# Substitutions in a minibinder against bacterial acylphosphatase

The binder covered an arginine-rich surface of bacterial acylphosphatase, where a glycine-containing loop led into a helix and a neighboring loop presented a phenylalanine. All structures and outcomes described here were computed, and none was measured in an experiment.

Target sequence: MSGFESAARRWLVAGRVQGVGYRAFAARTARGLGLVGGVSNLPDGRVLVVAEGAEHALERLESALWEGPRFARVQTVEAAPAAPDEIRASFDAEFRHDR

Starting binder, 79 residues: SEEDREAVGFILDDFDDFDENDDSAFRKLFKKLKKKKVDEISDEEVQEFLGLLRERLKKIGVSDSEFDENLDKYKNPNQ

The two are predicted to dock like this:
């Protein structure tokens, strides 16, 4: 990971995605991919995921976000670049390199 | 059943997604069972957990049939 291109992305996930274990699923998946960032439930019913790391890991996370945990029904995943201050924000669930 | 117990074990790994202010019976039981090895969870606890989970998911639009279908996927993913 060190010495490779690093990027930051955010995703807005819509559908039946709150109350189904989505935040834990996203955090676990991102942690396993070596990404840092976090996940929050939004008041409008969507889930926000923000992550920074290797481009290939971000692509794999995005694919997993479309799948979601078994009780989720994902309708859309909207991806955009993330600003540096978005990575440093407070989240409902956070994922870091060493834990 | 043993299959139900195994499904609960997988759900405990997948579902840990509670707000700090959630003091529901489901969250309380979830936290209790999370501390156990799967083979230490009693049949009564398995059924209580699945019942509470069903009711929680029903509130967000998971029908009984959809719940049963997804529970079956934890037991037997059709290899």
């Amino acid at each position: 990971m060190s010495g490779f291109e690093s990027a930051a992305r955010r995703w807005l996930v819509a559908g039946r995605v709150q109350g189904v274990g989505y935040r834990a699923f996203a955090a676990r998946t991102a942690r396993g991919l070596g990404l840092v960032g976090g996940v929050s439930n939004l008041p409008d019913g969507r889930v926000l995921v923000v992550a920074e790391g290797a481009e290939h890991a971000l692509e794999r996370l995005e694919s997993a976000l479309w799948e979601g945990p078994r009780f989720a029904r994902v309708q859309t995943v909207e991806a955009a670049p993330a600003a540096p201050d978005e990575i440093r924000a407070s989240f409902d669930a956070e994922f870091r390199h060493d834990r | 059943s043993e299959e139900d117990r195994e499904a609960v074990g997988f759900i405990l790994d997948d579902f840990d997604d509670f707000d700090e202010n959630d003091d529901s019976a489901f969250r309380k039981l979830f936290k209790k069972l999370k501390k156990k090895k799967v083979d230490e969870i009693s049949d009564e606890e398995v059924q209580e957990f699945l019942g509470l989970l069903r009711e929680r998911l029903k509130k967000i639009g998971v029908s009984d049939s959809e719940f049963d279908e997804n529970l079956d996927k934890y037991k037997n993913p059709n290899q």

The binder's first helix and the acidic loop after it lay against target V20 to A24 and R28. Its third and fourth helices and their connecting loop surrounded target F71 and reached target R16, G19, R70 and R73. Each candidate was made from the baseline, the best design up to that point. Residues belong to the binder unless marked as the target's.

1. The first candidate changed N to Q at position 70, where the fourth helix rested on target F71. The substitution was predicted to be neutral, and the baseline stayed. Glutamine touched the same ring, suggesting that a slightly longer amide fitted but added nothing.

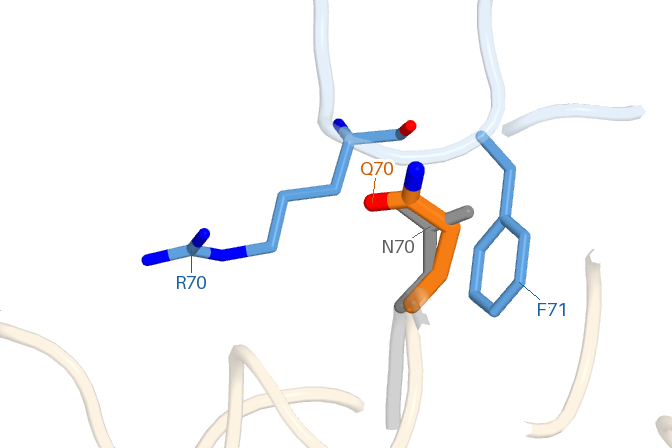
N to Q at position 70 near target R70 and F71, with the old side chain gray, the new one orange and target residues blue. Each close-up shows one of several predicted models, with close polar atoms joined by dashes; the description keeps to bonds found in a majority of the models.

2. G to Y at position 61 came with K to E at position 73. The loop glycine had grazed target R16, and the fourth-helix lysine target R70. Predicted affinity was far lower, and both were dropped. No reliable pose emerged. The loop may have needed glycine's flexibility, but neither substitution was tested alone.

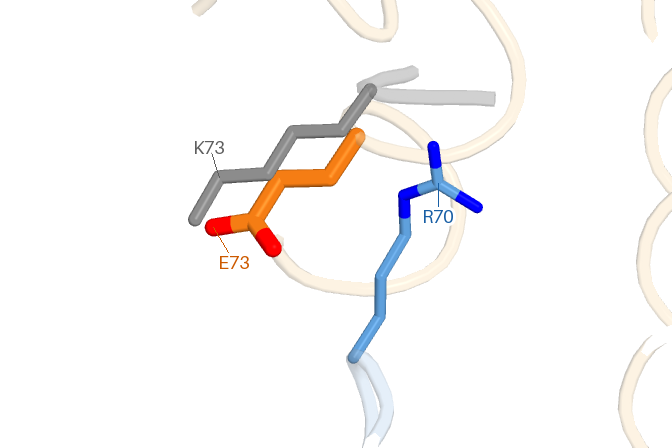
K to E at position 73, shown with target R70.

3. E to S at position 66 replaced a fourth-helix glutamate that formed salt bridges with target R16 and R73. This was expected to reduce affinity, so glutamate stayed. The new complex was uncertain, but a short, uncharged serine presumably could not bridge the arginines.

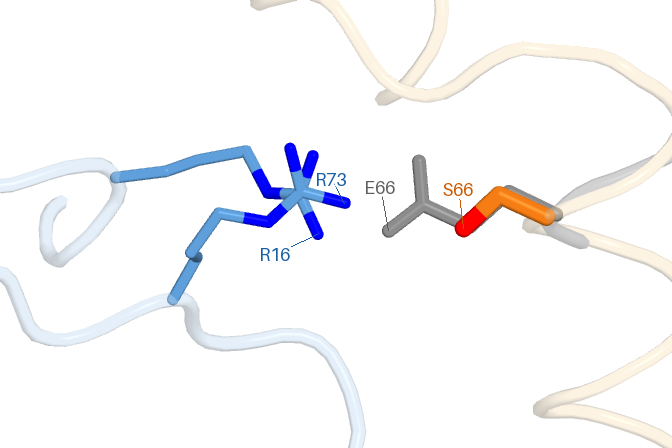
E to S at position 66, shown with target R16 and R73.

4. This candidate combined K to E at position 59 with V to L at position 62. K59, in the third helix, had no stable target contact, while V62, in the following loop, sat against target R16 and F71. The pair was computed to be unfavorable and was set aside. Leucine may have crowded the site, although the binder could not be placed reliably and the charge reversal could also have mattered.

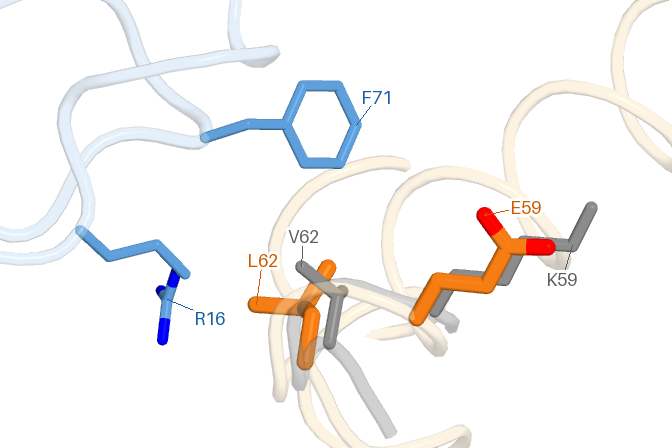
V to L at position 62 and K to E at position 59, with target R16 and F71.

5. V to W at position 62 altered only the valine lying against target R16 and F71. It was predicted to diminish binding, and valine was retained. The pose was unresolved; as with leucine, the larger side chain may have exceeded the available space.

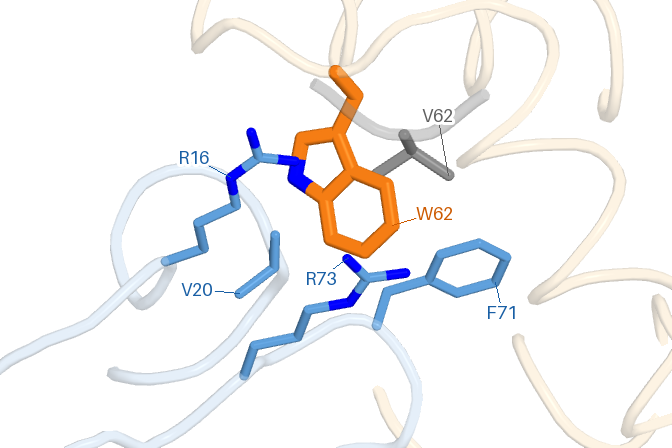
V to W at position 62 among target R16, V20, F71 and R73.

6. I to K at position 60 accompanied Y to R at position 74. I60, in the third helix, had contacted target R16 and G19, and Y74, in the fourth, target R70 and F71. The combination was predicted to be deleterious and was not kept. No dependable pose was available, but added positive charge plausibly suited these arginine-lined sites poorly.

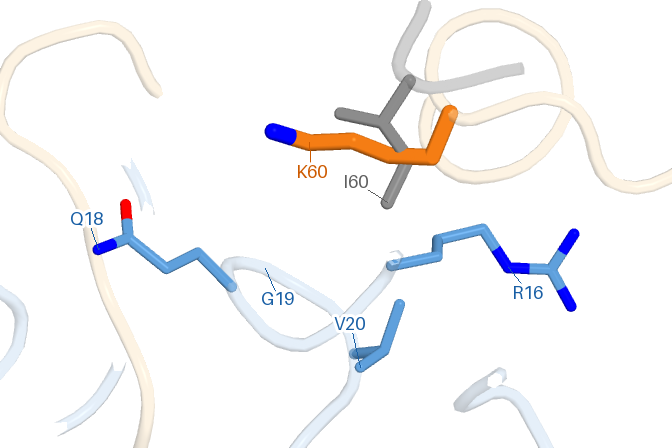
I to K at position 60 beside target R16, Q18, G19 and V20.

7. D to N at position 13 was paired with I to N at position 60. The backbone of D13, in the first helix, had hydrogen-bonded to target R28, and I60 had met target R16 and G19. Predicted affinity was about the same, leaving the baseline unchanged. N13 made no lasting contact, N60 still touched target G19, and D17 lost its bond to the backbone of target Y22. New contacts may have compensated: L57 reached target V20, and the G61 backbone bonded to target R16.

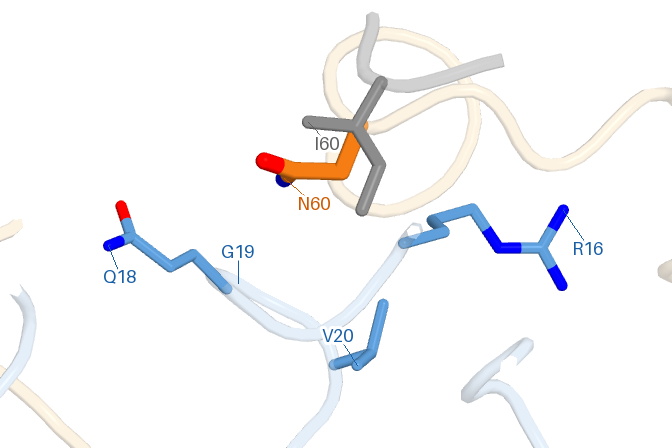
I to N at position 60 beside target R16, Q18, G19 and V20.

8. D to L at position 14 and N to I at position 70 replaced a first-helix salt bridge partner of target R28 and a neighbor of target F71. They were expected to reduce affinity and were discarded. L14 held target R28 through a backbone hydrogen bond alone, I70 touched target R70 and F71, and F15 reached target G21. D17 lost its packing against target G21 and its bonds to the backbone of target Y22 and R23. The polar losses probably outweighed the added packing.

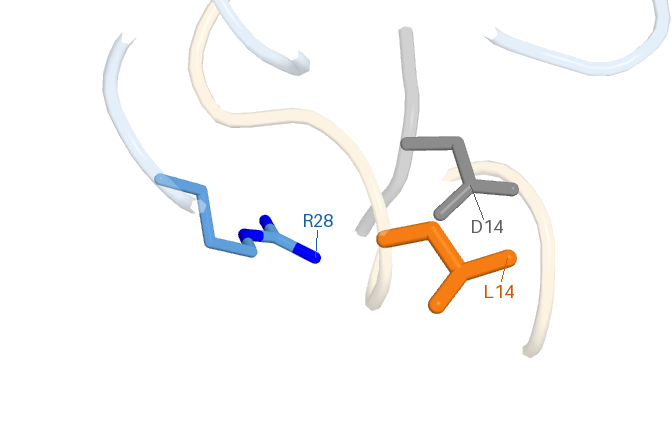
D to L at position 14, shown with target R28.

9. V to Q at position 62 put an amide where valine had nestled against target R16 and F71. Predicted affinity was lower, and the baseline stood. The pose was again uncertain. Taken with leucine and tryptophan, the result suggested a preference for a compact, beta-branched side chain.

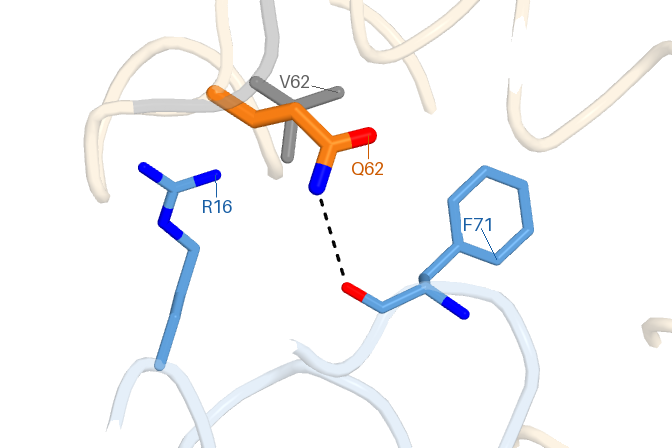
V to Q at position 62, shown with target R16 and F71.

10. D to Y at position 13 came with N to T at position 70. D13 had bonded to target R28 through its backbone, and N70 had touched target F71. The pair was predicted to be beneficial and became the baseline. Y13 kept the backbone bond and also lay against target R28, while T70 contacted target R70 as well as F71. Aromatic rings pair well with arginine, and threonine offers a small packing surface, so either could have contributed.

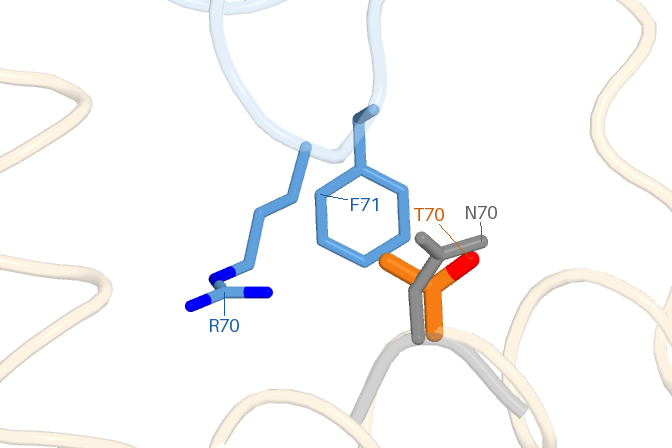
N to T at position 70, shown with target R70 and F71.

11. R to Y at position 56 changed a third-helix residue that had no persistent target contact. It was expected to enhance affinity and was carried forward. Y56 hydrogen-bonded to the backbone of target G19, while I60 eased away from target R16. Glycine leaves its backbone accessible, so the new bond was a likely cause; removing a positive charge may also have helped.

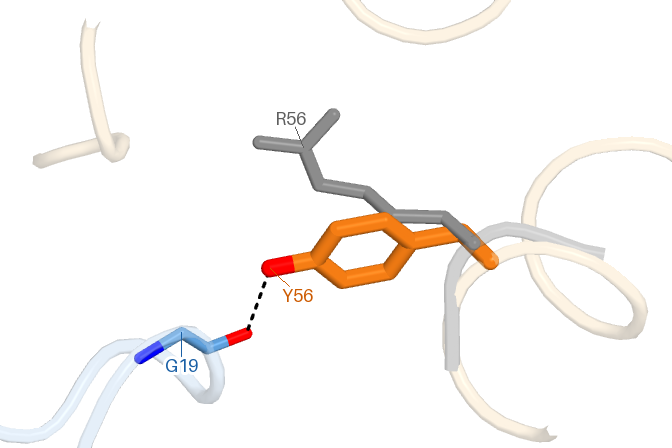
R to Y at position 56, shown with target G19.

12. Y to W at position 13 was combined with T to W at position 70. In this baseline, Y13 lay against target R28 and bonded to it through both backbone and side chain, while T70 touched target R70 and F71. The candidate was computed to be strongly unfavorable and was dropped. W13 lost steady contact, whereas W70 kept the same partners. F15 and Y74 came off target F71, and D17 off target A24, although F15 gained target G21 and the G61 backbone bonded to target R16. The bulky rings may have shifted the binder across both patches.

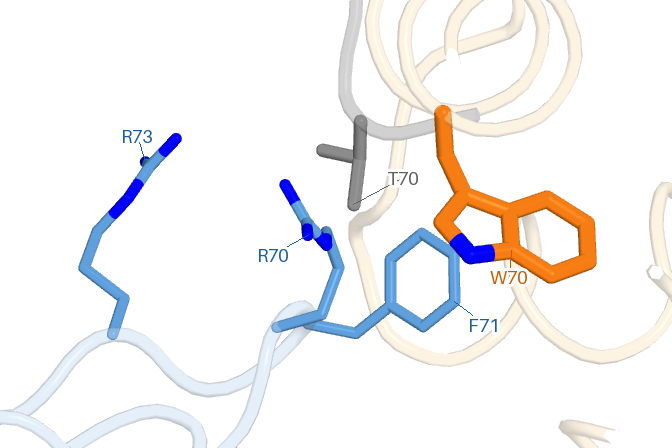
T to W at position 70 among target R70, F71 and R73.

13. I to K at position 60 was made alone, where isoleucine now only brushed target R16, Q18, G19 and V20. It was predicted to diminish binding and was not adopted. Lysine skimmed the same residues except target V20, and D16 replaced D17 against target A24. These small shifts explained little; repulsion from target R16 was a plausible cause.

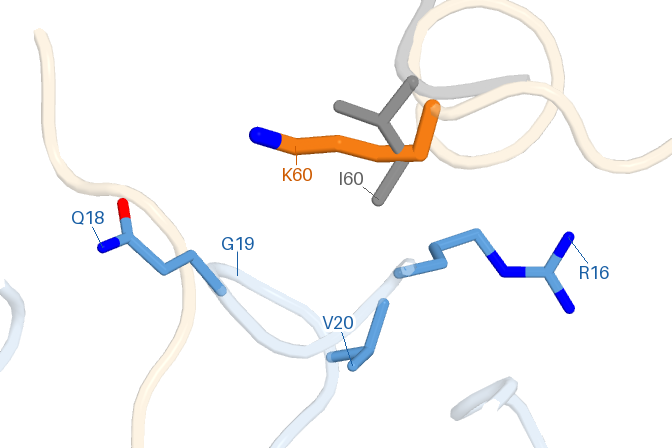
I to K at position 60, with target R16, Q18, G19 and V20.

14. I to K at position 60 was joined by L to V at position 71. I60 had lightly touched target R16 and Q18 to V20, while L71, in the fourth helix, had no regular target partner. Predicted affinity was lower, so neither was kept. K60 grazed target R16, Q18 and G19, V71 just reached target F71, and Y13 lost its side-chain bond to target R28. Valine apparently did not offset the lysine.

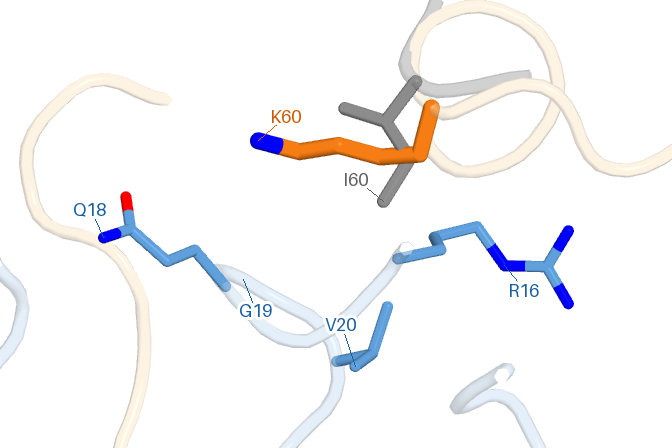
I to K at position 60 near target R16, Q18, G19 and V20.

15. F to P at position 18 accompanied F to H at position 30. F18, in the acidic loop, had marginal contact with target G19, and F30, in the second helix, had no steady partner on the target. Together they were predicted to boost binding and entered the baseline. P18 fitted against target R23 and A93, with its backbone bonded to that arginine, and R27 gained a bond to the backbone of target G19. H30 remained without stable contact. Proline may have stiffened the loop in a useful shape, though its contribution was not isolated.

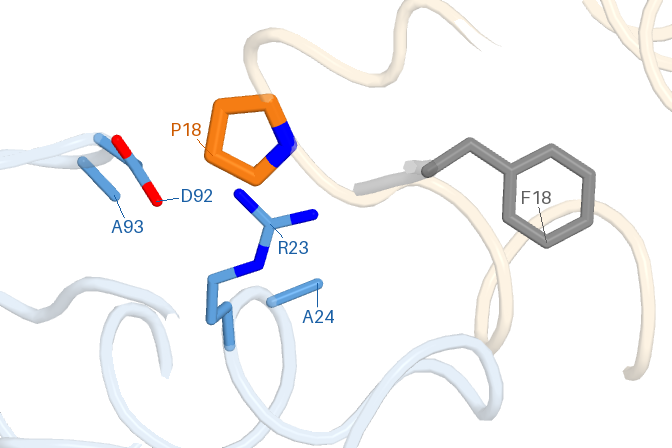
F to P at position 18, with the old binder laid onto the new pose beside target R23, A24, D92 and A93.

16. I to K at position 60 was applied to this baseline, in which isoleucine still skimmed target R16 and Q18 to V20. It was predicted to be strongly deleterious, and isoleucine stayed. Lysine only brushed target R16 and Q18. D16 gained contact with target A24, but the bonds from P18 to target R23 and from R27 to target G19 disappeared. Since asparagine had been tolerated in a paired substitution, lysine's charge or length seemed a likelier cause than polarity alone.

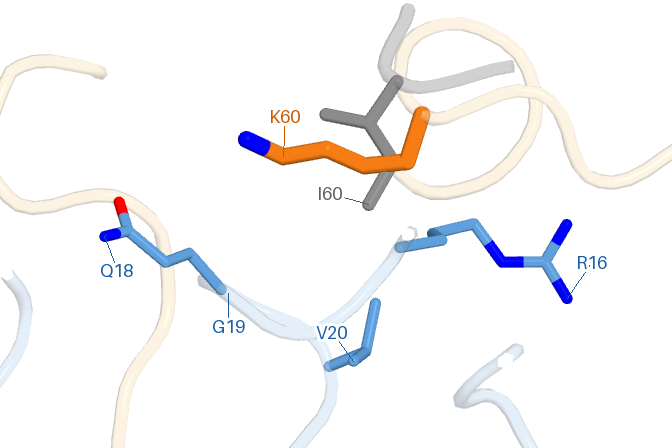
I to K at position 60, shown with target R16, Q18, G19 and V20.

Candidate 15 was the best design overall, carrying Y13, P18, H30, Y56 and T70. Its predicted affinity was far higher than that of the starting binder, and its interface was modelled with confidence.

Final sequence: SEEDREAVGFILYDFDDPDENDDSAFRKLHKKLKKKKVDEISDEEVQEFLGLLREYLKKIGVSDSEFDETLDKYKNPNQ

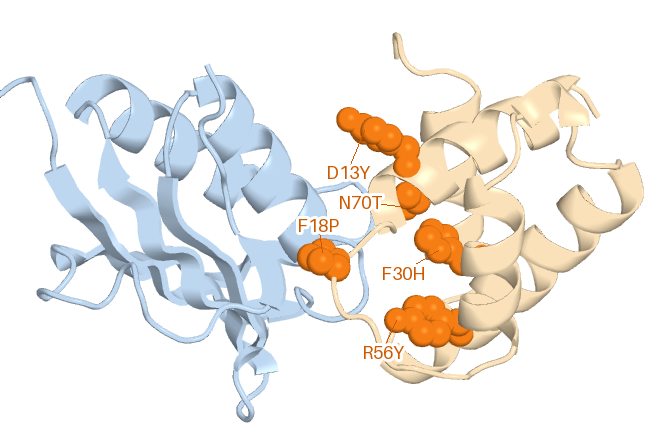
The final complex, with the target pale blue, the binder pale orange and side chains that differ from the start as orange spheres.

The predictions favored a binder that enclosed target F71 with nonpolar and aromatic side chains at F15, L57, F67 and Y74, alongside compact V62 and T70. They favored acids facing the arginines: E66 toward target R16 and R73, and D17 and E20 toward target R23, with D17 also bonding to the backbone of target G21 and A24. Y13 against target R28, P18 against target R23 and A93, and the hydrogen-bond donors Y56 and R27 at target G19 completed the interface, although among the retained substitutions only Y56 was tested alone.

The predictions argued against lysine at position 60, larger side chains at 62 and loss of the acid at 66. Paired substitutions gave less specific grounds for avoiding tryptophan at 13 and 70, and for leaving D14, G61 and Y74 in place.